# A minibinder against a Fictibacillus zinc finger protein

This site on the treble clef zinc finger domain-containing protein from Fictibacillus mixes charged and aromatic side chains along a helix and its neighbouring loops. A binder has to cover the nonpolar surface while leaving each charge either paired or open to water. The starting design is a helical minibinder of 63 residues, and each mutant is made from, and compared with, the best design so far, called the working design. All structures and binding effects here are computed, not measured.

Target sequence: MKQMLLPSKLLSQWHPTKNKGIEPGQTSFGSYEYIWWVCSKGHEWGSTIRERYKKNLECSDCVREERALKRSYQFEEVKSETLAVADPELSQQWHPSRNYNLSVTDVDSQEDWPRRWWMCKRGHEWEETVKNRIHNPKSVCVYCSDKKAYEKNCLATVHPELIKEWSTINNEITPQEVVYNSNEEVAWVCEKGHVWREKIRKRIKNKSRCPECTKIEQSLYMMYPEIAAEWHPDRNGTMFGVHKTPKDVSVTSYNNVWWICKNCGEEYTARVKDRVKGVGCQSCSNK

Starting binder sequence: MSREFYDLVYEILKENGYNEKQKSRIFRNLMRFLEKFGEGKNSSRKEVKRVIELFIRLLKERQ

Here is the predicted structure of the unmutated complex.
Amino acid sequence: MKQMLLPSKLLSQWHPTKNKGIEPGQTSFGSYEYIWWVCSKGHEWGSTIRERYKKNLECSDCVREERALKRSYQFEEVKSETLAVADPELSQQWHPSRNYNLSVTDVDSQEDWPRRWWMCKRGHEWEETVKNRIHNPKSVCVYCSDKKAYEKNCLATVHPELIKEWSTINNEITPQEVVYNSNEEVAWVCEKGHVWREKIRKRIKNKSRCPECTKIEQSLYMMYPEIAAEWHPDRNGTMFGVHKTPKDVSVTSYNNVWWICKNCGEEYTARVKDRVKGVGCQSCSNK
Amino acid sequence: MSREFYDLVYEILKENGYNEKQKSRIFRNLMRFLEKFGEGKNSSRKEVKRVIELFIRLLKERQ
């Protein structure tokens, strides 16, 4: 009697409880013995070993499911183009060595995973998906487009005059680490020690200077020093609590403040704006 | 789809003997197959593997 070992698949499908008195090792491949089988999905059926082995009879439920799946699923009749066909210009930026041994003819133009390596004409390298490179016009070399800082496009290189006013103490980043036209808000410091925060792009666009220095330059103190010299030293802090010195007030101020006439010593009040217009000591203008 | 799901799919393809060129060639069709016949991105590894292996059998039947 020839001992017949069933294929491992048939052994795995031997029904554990419905074949009482019949063991897998006791049968031959040509047997007409009716055997119960169970597939990995739990479908049960009966057939002879001969049918399974000689005629390749399989689980009819699984065959039906696969046939139905084939009818409902068609592999695309219109296949997507390779990267090489879909975008020959972009294909020139395919990284020569960091994409394993894949070429632009091996990848689907609609591939949205994984990220692939690209190289621009200047040799910059970055990762991005093929789909995003093709369909997103903003998906370009991050260094050439000034999205990331490097030696040639950083603030320190493009606007070296501004680094004199970079606040090293109040910024965690350096002028070498930001692009020249960054929207990053950073701390600046002028030579007089005034600190302010301003976006890099805004400062460059507006050609901004220190706000405190600008306020002082447009003050009564700076623009009309002889009038500022008549500012009352003692009476102006208590009058409004805000205006302490001529450096703190604009030449257009409507604030009524105390003055001391240098010519006659008389103390009087007058609006800053009126003093600038020529209104002065009443006693002196009547002589 | 999440990065973790894509990594799982690539791992299962590797277990089935697919190299990088083979994975790239079939990936879009496989993702569409998983979308239509899978249980979505929250499916267990076992379920994802079962659907991928069915896809592979269907591809081999067309050779």

Initially, binder helix 1 lies against target W113 and P114, helix 2 runs from the target's loops to its L69 and Y73, and helix 3 meets target E66, L69 and K70. Every swap is in the binder.

## The target's loops and helix

D7A in helix 1 and E20Y in helix 2, applied together, are predicted to yield a looser binder. Beforehand, binder D7 only grazes target W113, and binder E20 grazes target Y100 and L102. The mutant cannot be placed reliably on the target, so contacts do not explain the loss, and neither swap can be singled out.

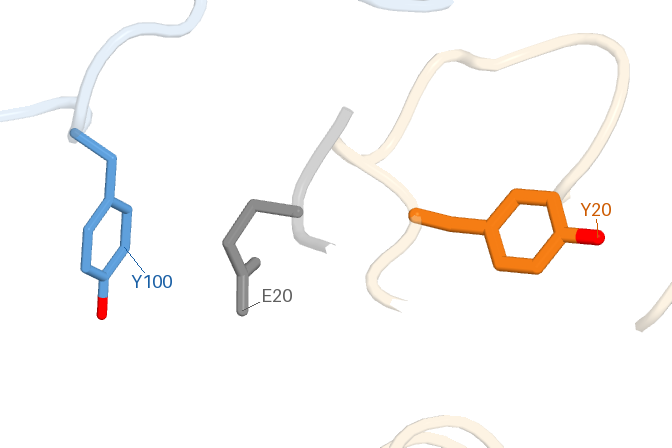
E20Y near target Y100, with the mutant laid onto the working design's pose, the old side chain gray, the new one orange and the target residue blue. Each close-up shows one of several predicted models, with close polar atoms joined by dashes; the discussion ignores those that don't recur across predictions.

With R28V in helix 2 and L58M in helix 3, predicted binding stays about level. Binder position 28 keeps target Q110 and trades S80 for D108, while position 58 keeps target K70 and trades L69 for Y73. Binder Y6 also gains a hydrogen bond to target D112. The exchanges may offset one another, and neither swap is kept.

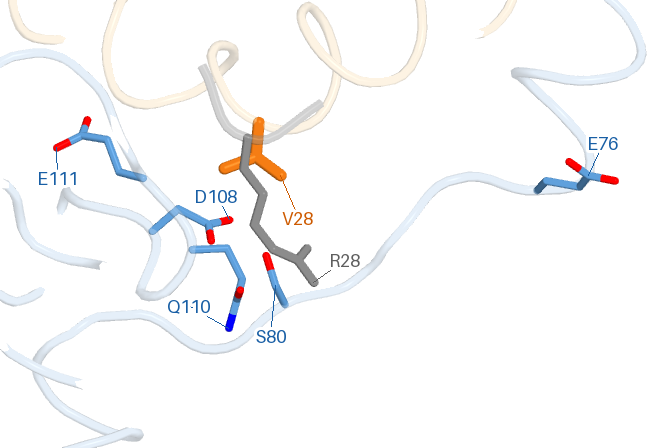
R28V among target E76, S80, D108, Q110 and E111.

For R57H with E61D, both in helix 3, the computed change in binding is negligible. Their respective salt bridges to target E66 and K70 disappear, but binder R50 now pairs with E66. Either this compensates or the original bridges contribute little. The starting sequence remains the working design.

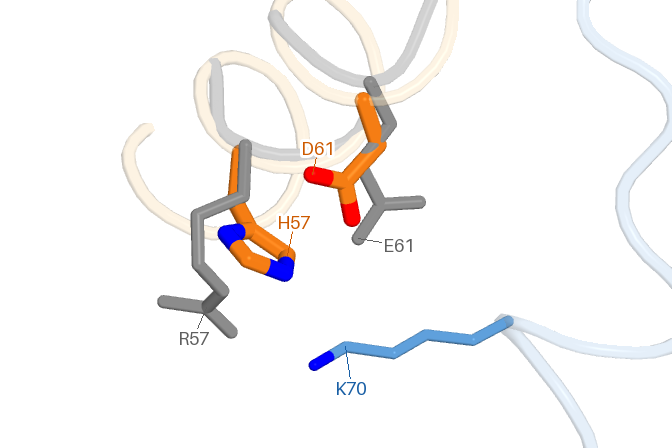
R57H and E61D near target K70, with the old binder laid onto the new pose.

## Helix 1 and the loop around target W113

For R3K, the computed verdict is neutral, and the swap is not kept. Lysine rests against target W113 as arginine does, suggesting that either long side chain can cover this part of the ring.

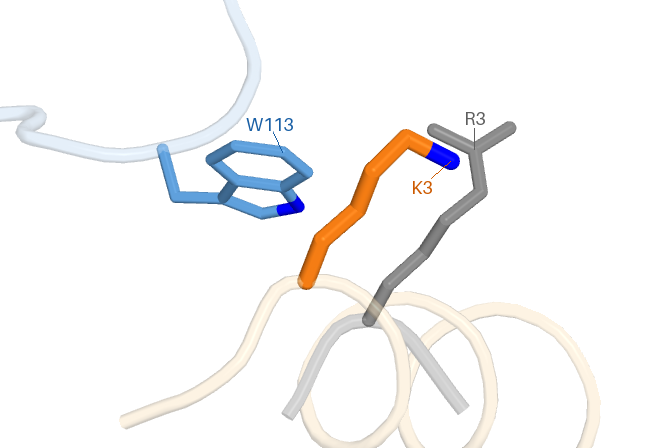
R3K beside target W113.

The Y6K mutant shows better predicted binding and becomes the working design. Lysine preserves the tyrosine's contact with target W113 and adds a salt bridge to target D112. It probably suits this spot because its hydrocarbon stem can lie on the ring while its charged tip reaches the acid. Binder D7 also settles against W113 and hydrogen-bonds to it. The gain comes although binder R3 nears the like-charged target R115 and binder E61 loses its bridge to target K70.

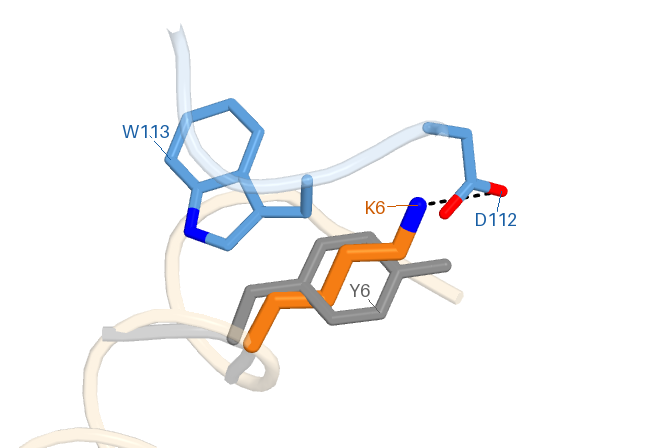
Y6K with target D112 and W113, the old binder laid onto the new pose.

## Helices 2 and 3 along the target helix

I26N, in helix 2, greatly weakens predicted binding relative to the working design. The isoleucine has no consistent target contact, and the mutant has no dependable pose. One possibility is that a polar amide disrupts hydrophobic packing among the binder's own helices.

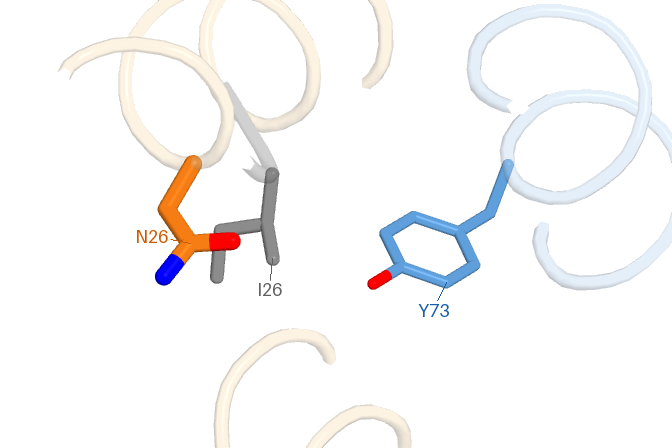
I26N, shown with target Y73.

F55H, in helix 3, is expected to yield a looser binder. The phenylalanine likewise lacks a steady target partner at this stage, and the mutant's placement is uncertain. Contacts offer no explanation, though the more polar histidine may support the fold less well. Binder I26 and F55 both stay.

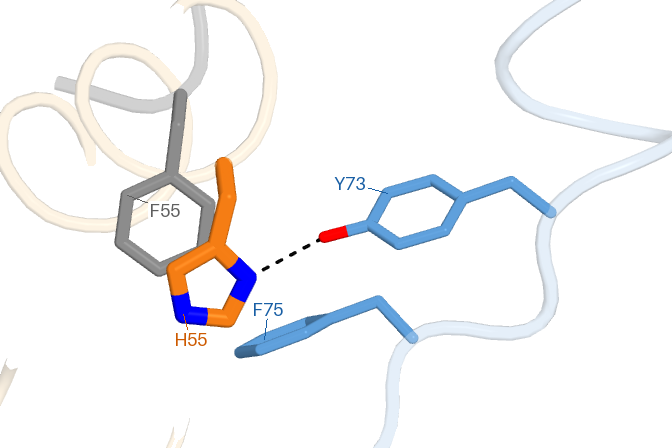
F55H, shown with target Y73 and F75.

With F37M in helix 2 and L54I in helix 3, predicted binding rises, and both are carried forward. Binder F37 lies on target L69, whereas methionine lies on A68 and R71. Binder position 54 goes from brushing target E66 to brushing A68, L69 and S72. Binder N29 and R32 gain hydrogen bonds to the target backbone at V78 and E76, respectively. Flexible methionine may let helix 2 seat better, but the credit belongs to the pair.

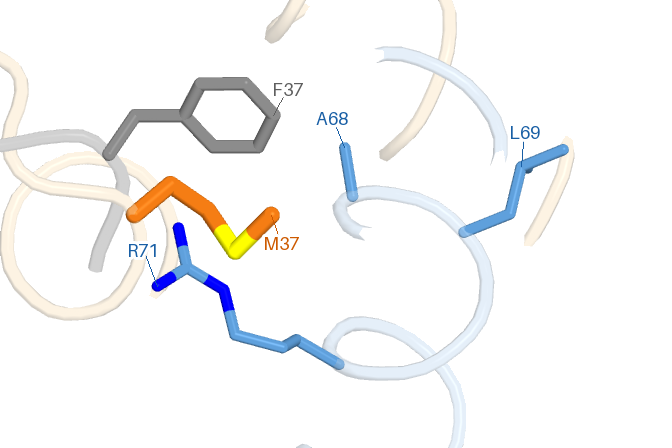
F37M with target A68, L69 and R71.

For K36A, in helix 2, the computed change is an increase in binding, and the swap joins the working design. The lysine's contacts with target Q74 and F75 give way to a hydrogen bond from the alanine's backbone to target R71. Binder M37 gains packing and a backbone hydrogen bond with target R67, and binder E39 pairs with target R64. Removing a positive charge plausibly eases the approach to this arginine-rich stretch.

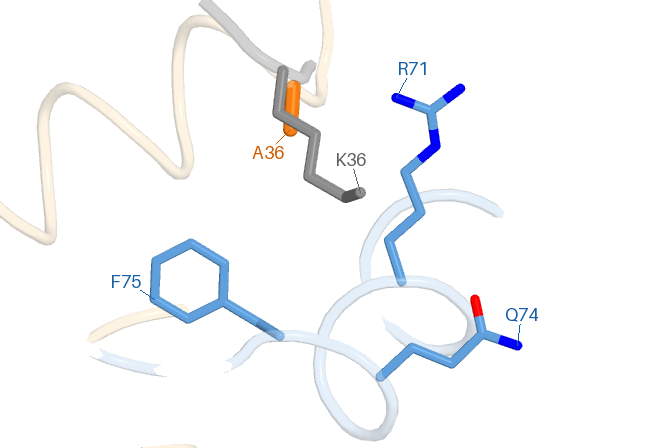
K36A with target R71, Q74 and F75.

For F33L, in helix 2, the predicted verdict is a large loss. In the working design, the phenylalanine now spans target R71, S72 and F75, while leucine reaches only R71. Polar links from binder M37, R50 and R62 to target R67, E65 and F75, respectively, also vanish. The broad ring, which is retained, seems to hold the surrounding interface in position.

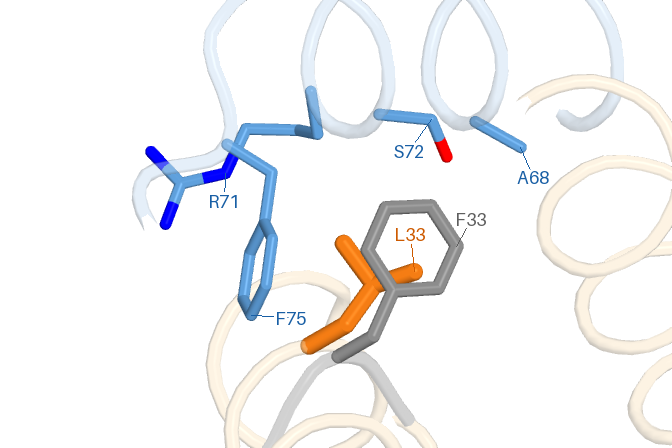
F33L among target A68, R71, S72 and F75.

## Polar contacts with the target loops

The mutant carrying N29Q and A36V, both in helix 2, shows much poorer predicted binding and is set aside. Binder N29 lies against target F75 and E77 and hydrogen-bonds to the V78 backbone, but glutamine only skims E76 and V78. Valine loses the alanine's backbone bond to target R71, and binder R32 loses its bond to the target E76 backbone. Glutamine may be too long, or β-branched valine may suit the helix poorly; their effects are not separated.

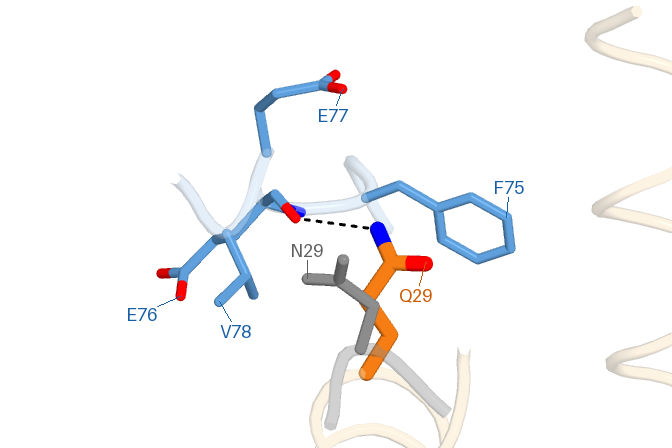
N29Q beside target F75, E76, E77 and V78.

D7N in helix 1 with R28D in helix 2 sharply weakens modelled binding relative to the working design, which stands. Binder D7 hydrogen-bonds to target W113. Binder R28 by now touches target V78 and Q110, hydrogen-bonds to S80 and forms a salt bridge with D108. The mutant has no reliable pose. Repulsion between the new aspartate and this acidic loop would fit the earlier tolerance of uncharged valine, although D7N may also contribute.

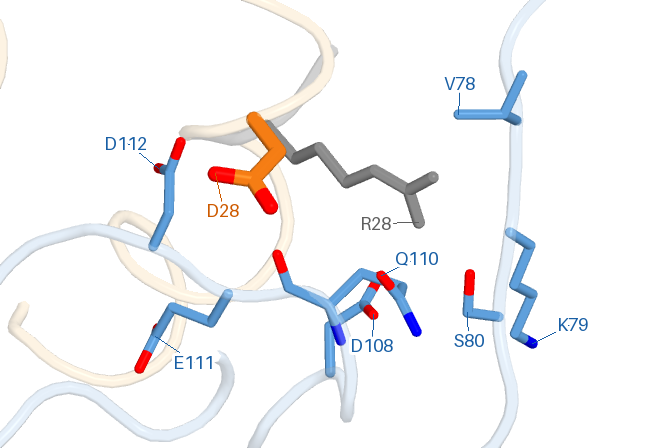
R28D near target V78, S80, D108 and Q110, with the mutant laid onto the working design's pose.

## The charged face of the target helix and the interface rim

R50N, in helix 3, yields a binder predicted to be about equivalent to the working design and is not adopted. Arginine forms salt bridges with target D61 and E65, whereas asparagine scarcely reaches E65. These bridges appear to add little, perhaps because water competes for the charges.

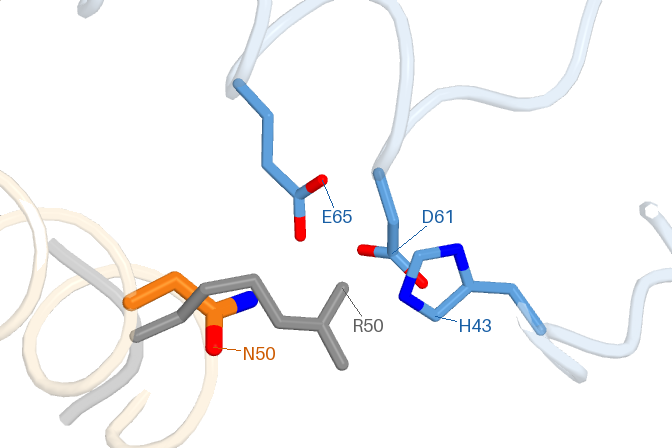
R50N with target H43, D61 and E65.

With A36W in helix 2, predicted binding stays about level, so alanine remains. Tryptophan keeps the backbone hydrogen bond to target R71, adds one to that residue's backbone, and lies against R71, Q74 and F75. However, binder M37 loses target R67 and binder N29 loses target F75, which may cancel the gains. Small size alone therefore seems not to explain alanine's advantage over lysine.

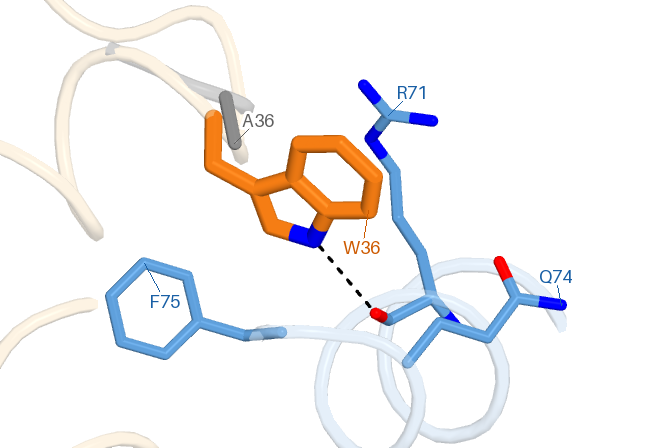
A36W with target R71, Q74 and F75.

For E20Y in helix 2 with V51H in helix 3, the computed change is a large decrease in binding, and neither is kept. Binder E20 rests on target Y100 and binder V51 on target R64, but the mutant cannot be positioned with confidence. Histidine may crowd the valine's site. E20Y appears in two weakened mutants but never alone, so its share is unknown.

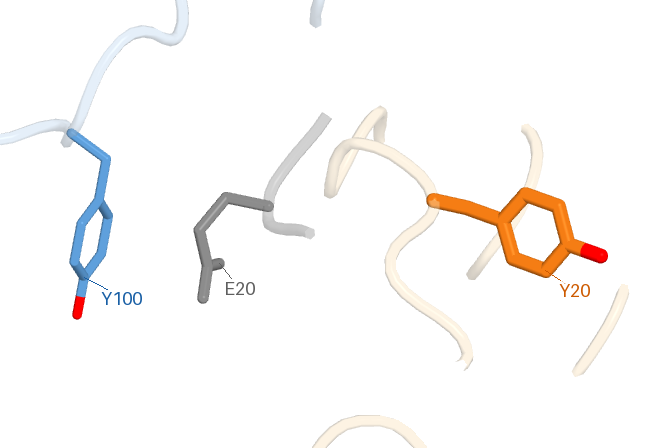
E20Y near target Y100, with the mutant laid onto the working design's pose.

## The whole interface

The best design carries Y6K, K36A, F37M and L54I. It is predicted to bind far better than the start, with moderate confidence in its modelled interface.

Final binder sequence: MSREFKDLVYEILKENGYNEKQKSRIFRNLMRFLEAMGEGKNSSRKEVKRVIEIFIRLLKERQ

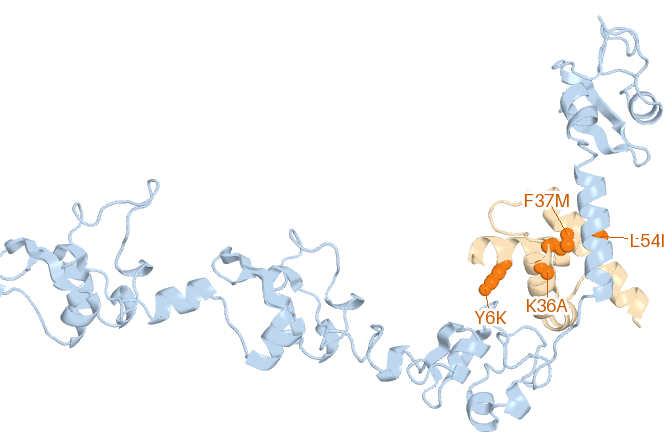
The final complex, with the target pale blue, the binder pale orange and the side chains that differ from the start as orange spheres.

The predictions favor a binder that surrounds target W113 using positions 3, 6, 7, 10 and 27, with lysine at 6 also reaching target D112. Along the target loops, they favor keeping binder R28, N29 and R32, which pair with target D108 or hydrogen-bond to the target backbone. Against the target helix, they favor an aromatic ring at binder position 33, alanine or tryptophan over lysine at 36, and methionine at 37 together with isoleucine at 54. The salt bridges from binder positions 50, 57 and 61 appear dispensable.

The predictions disfavor leucine at binder position 33 and polar replacements for the hydrophobic residues at 26 and 55. Less certainly, because the evidence comes from paired swaps, they also argue against replacing binder D7, or placing tyrosine at 20, an acid at 28, glutamine at 29, valine at 36 or histidine at 51.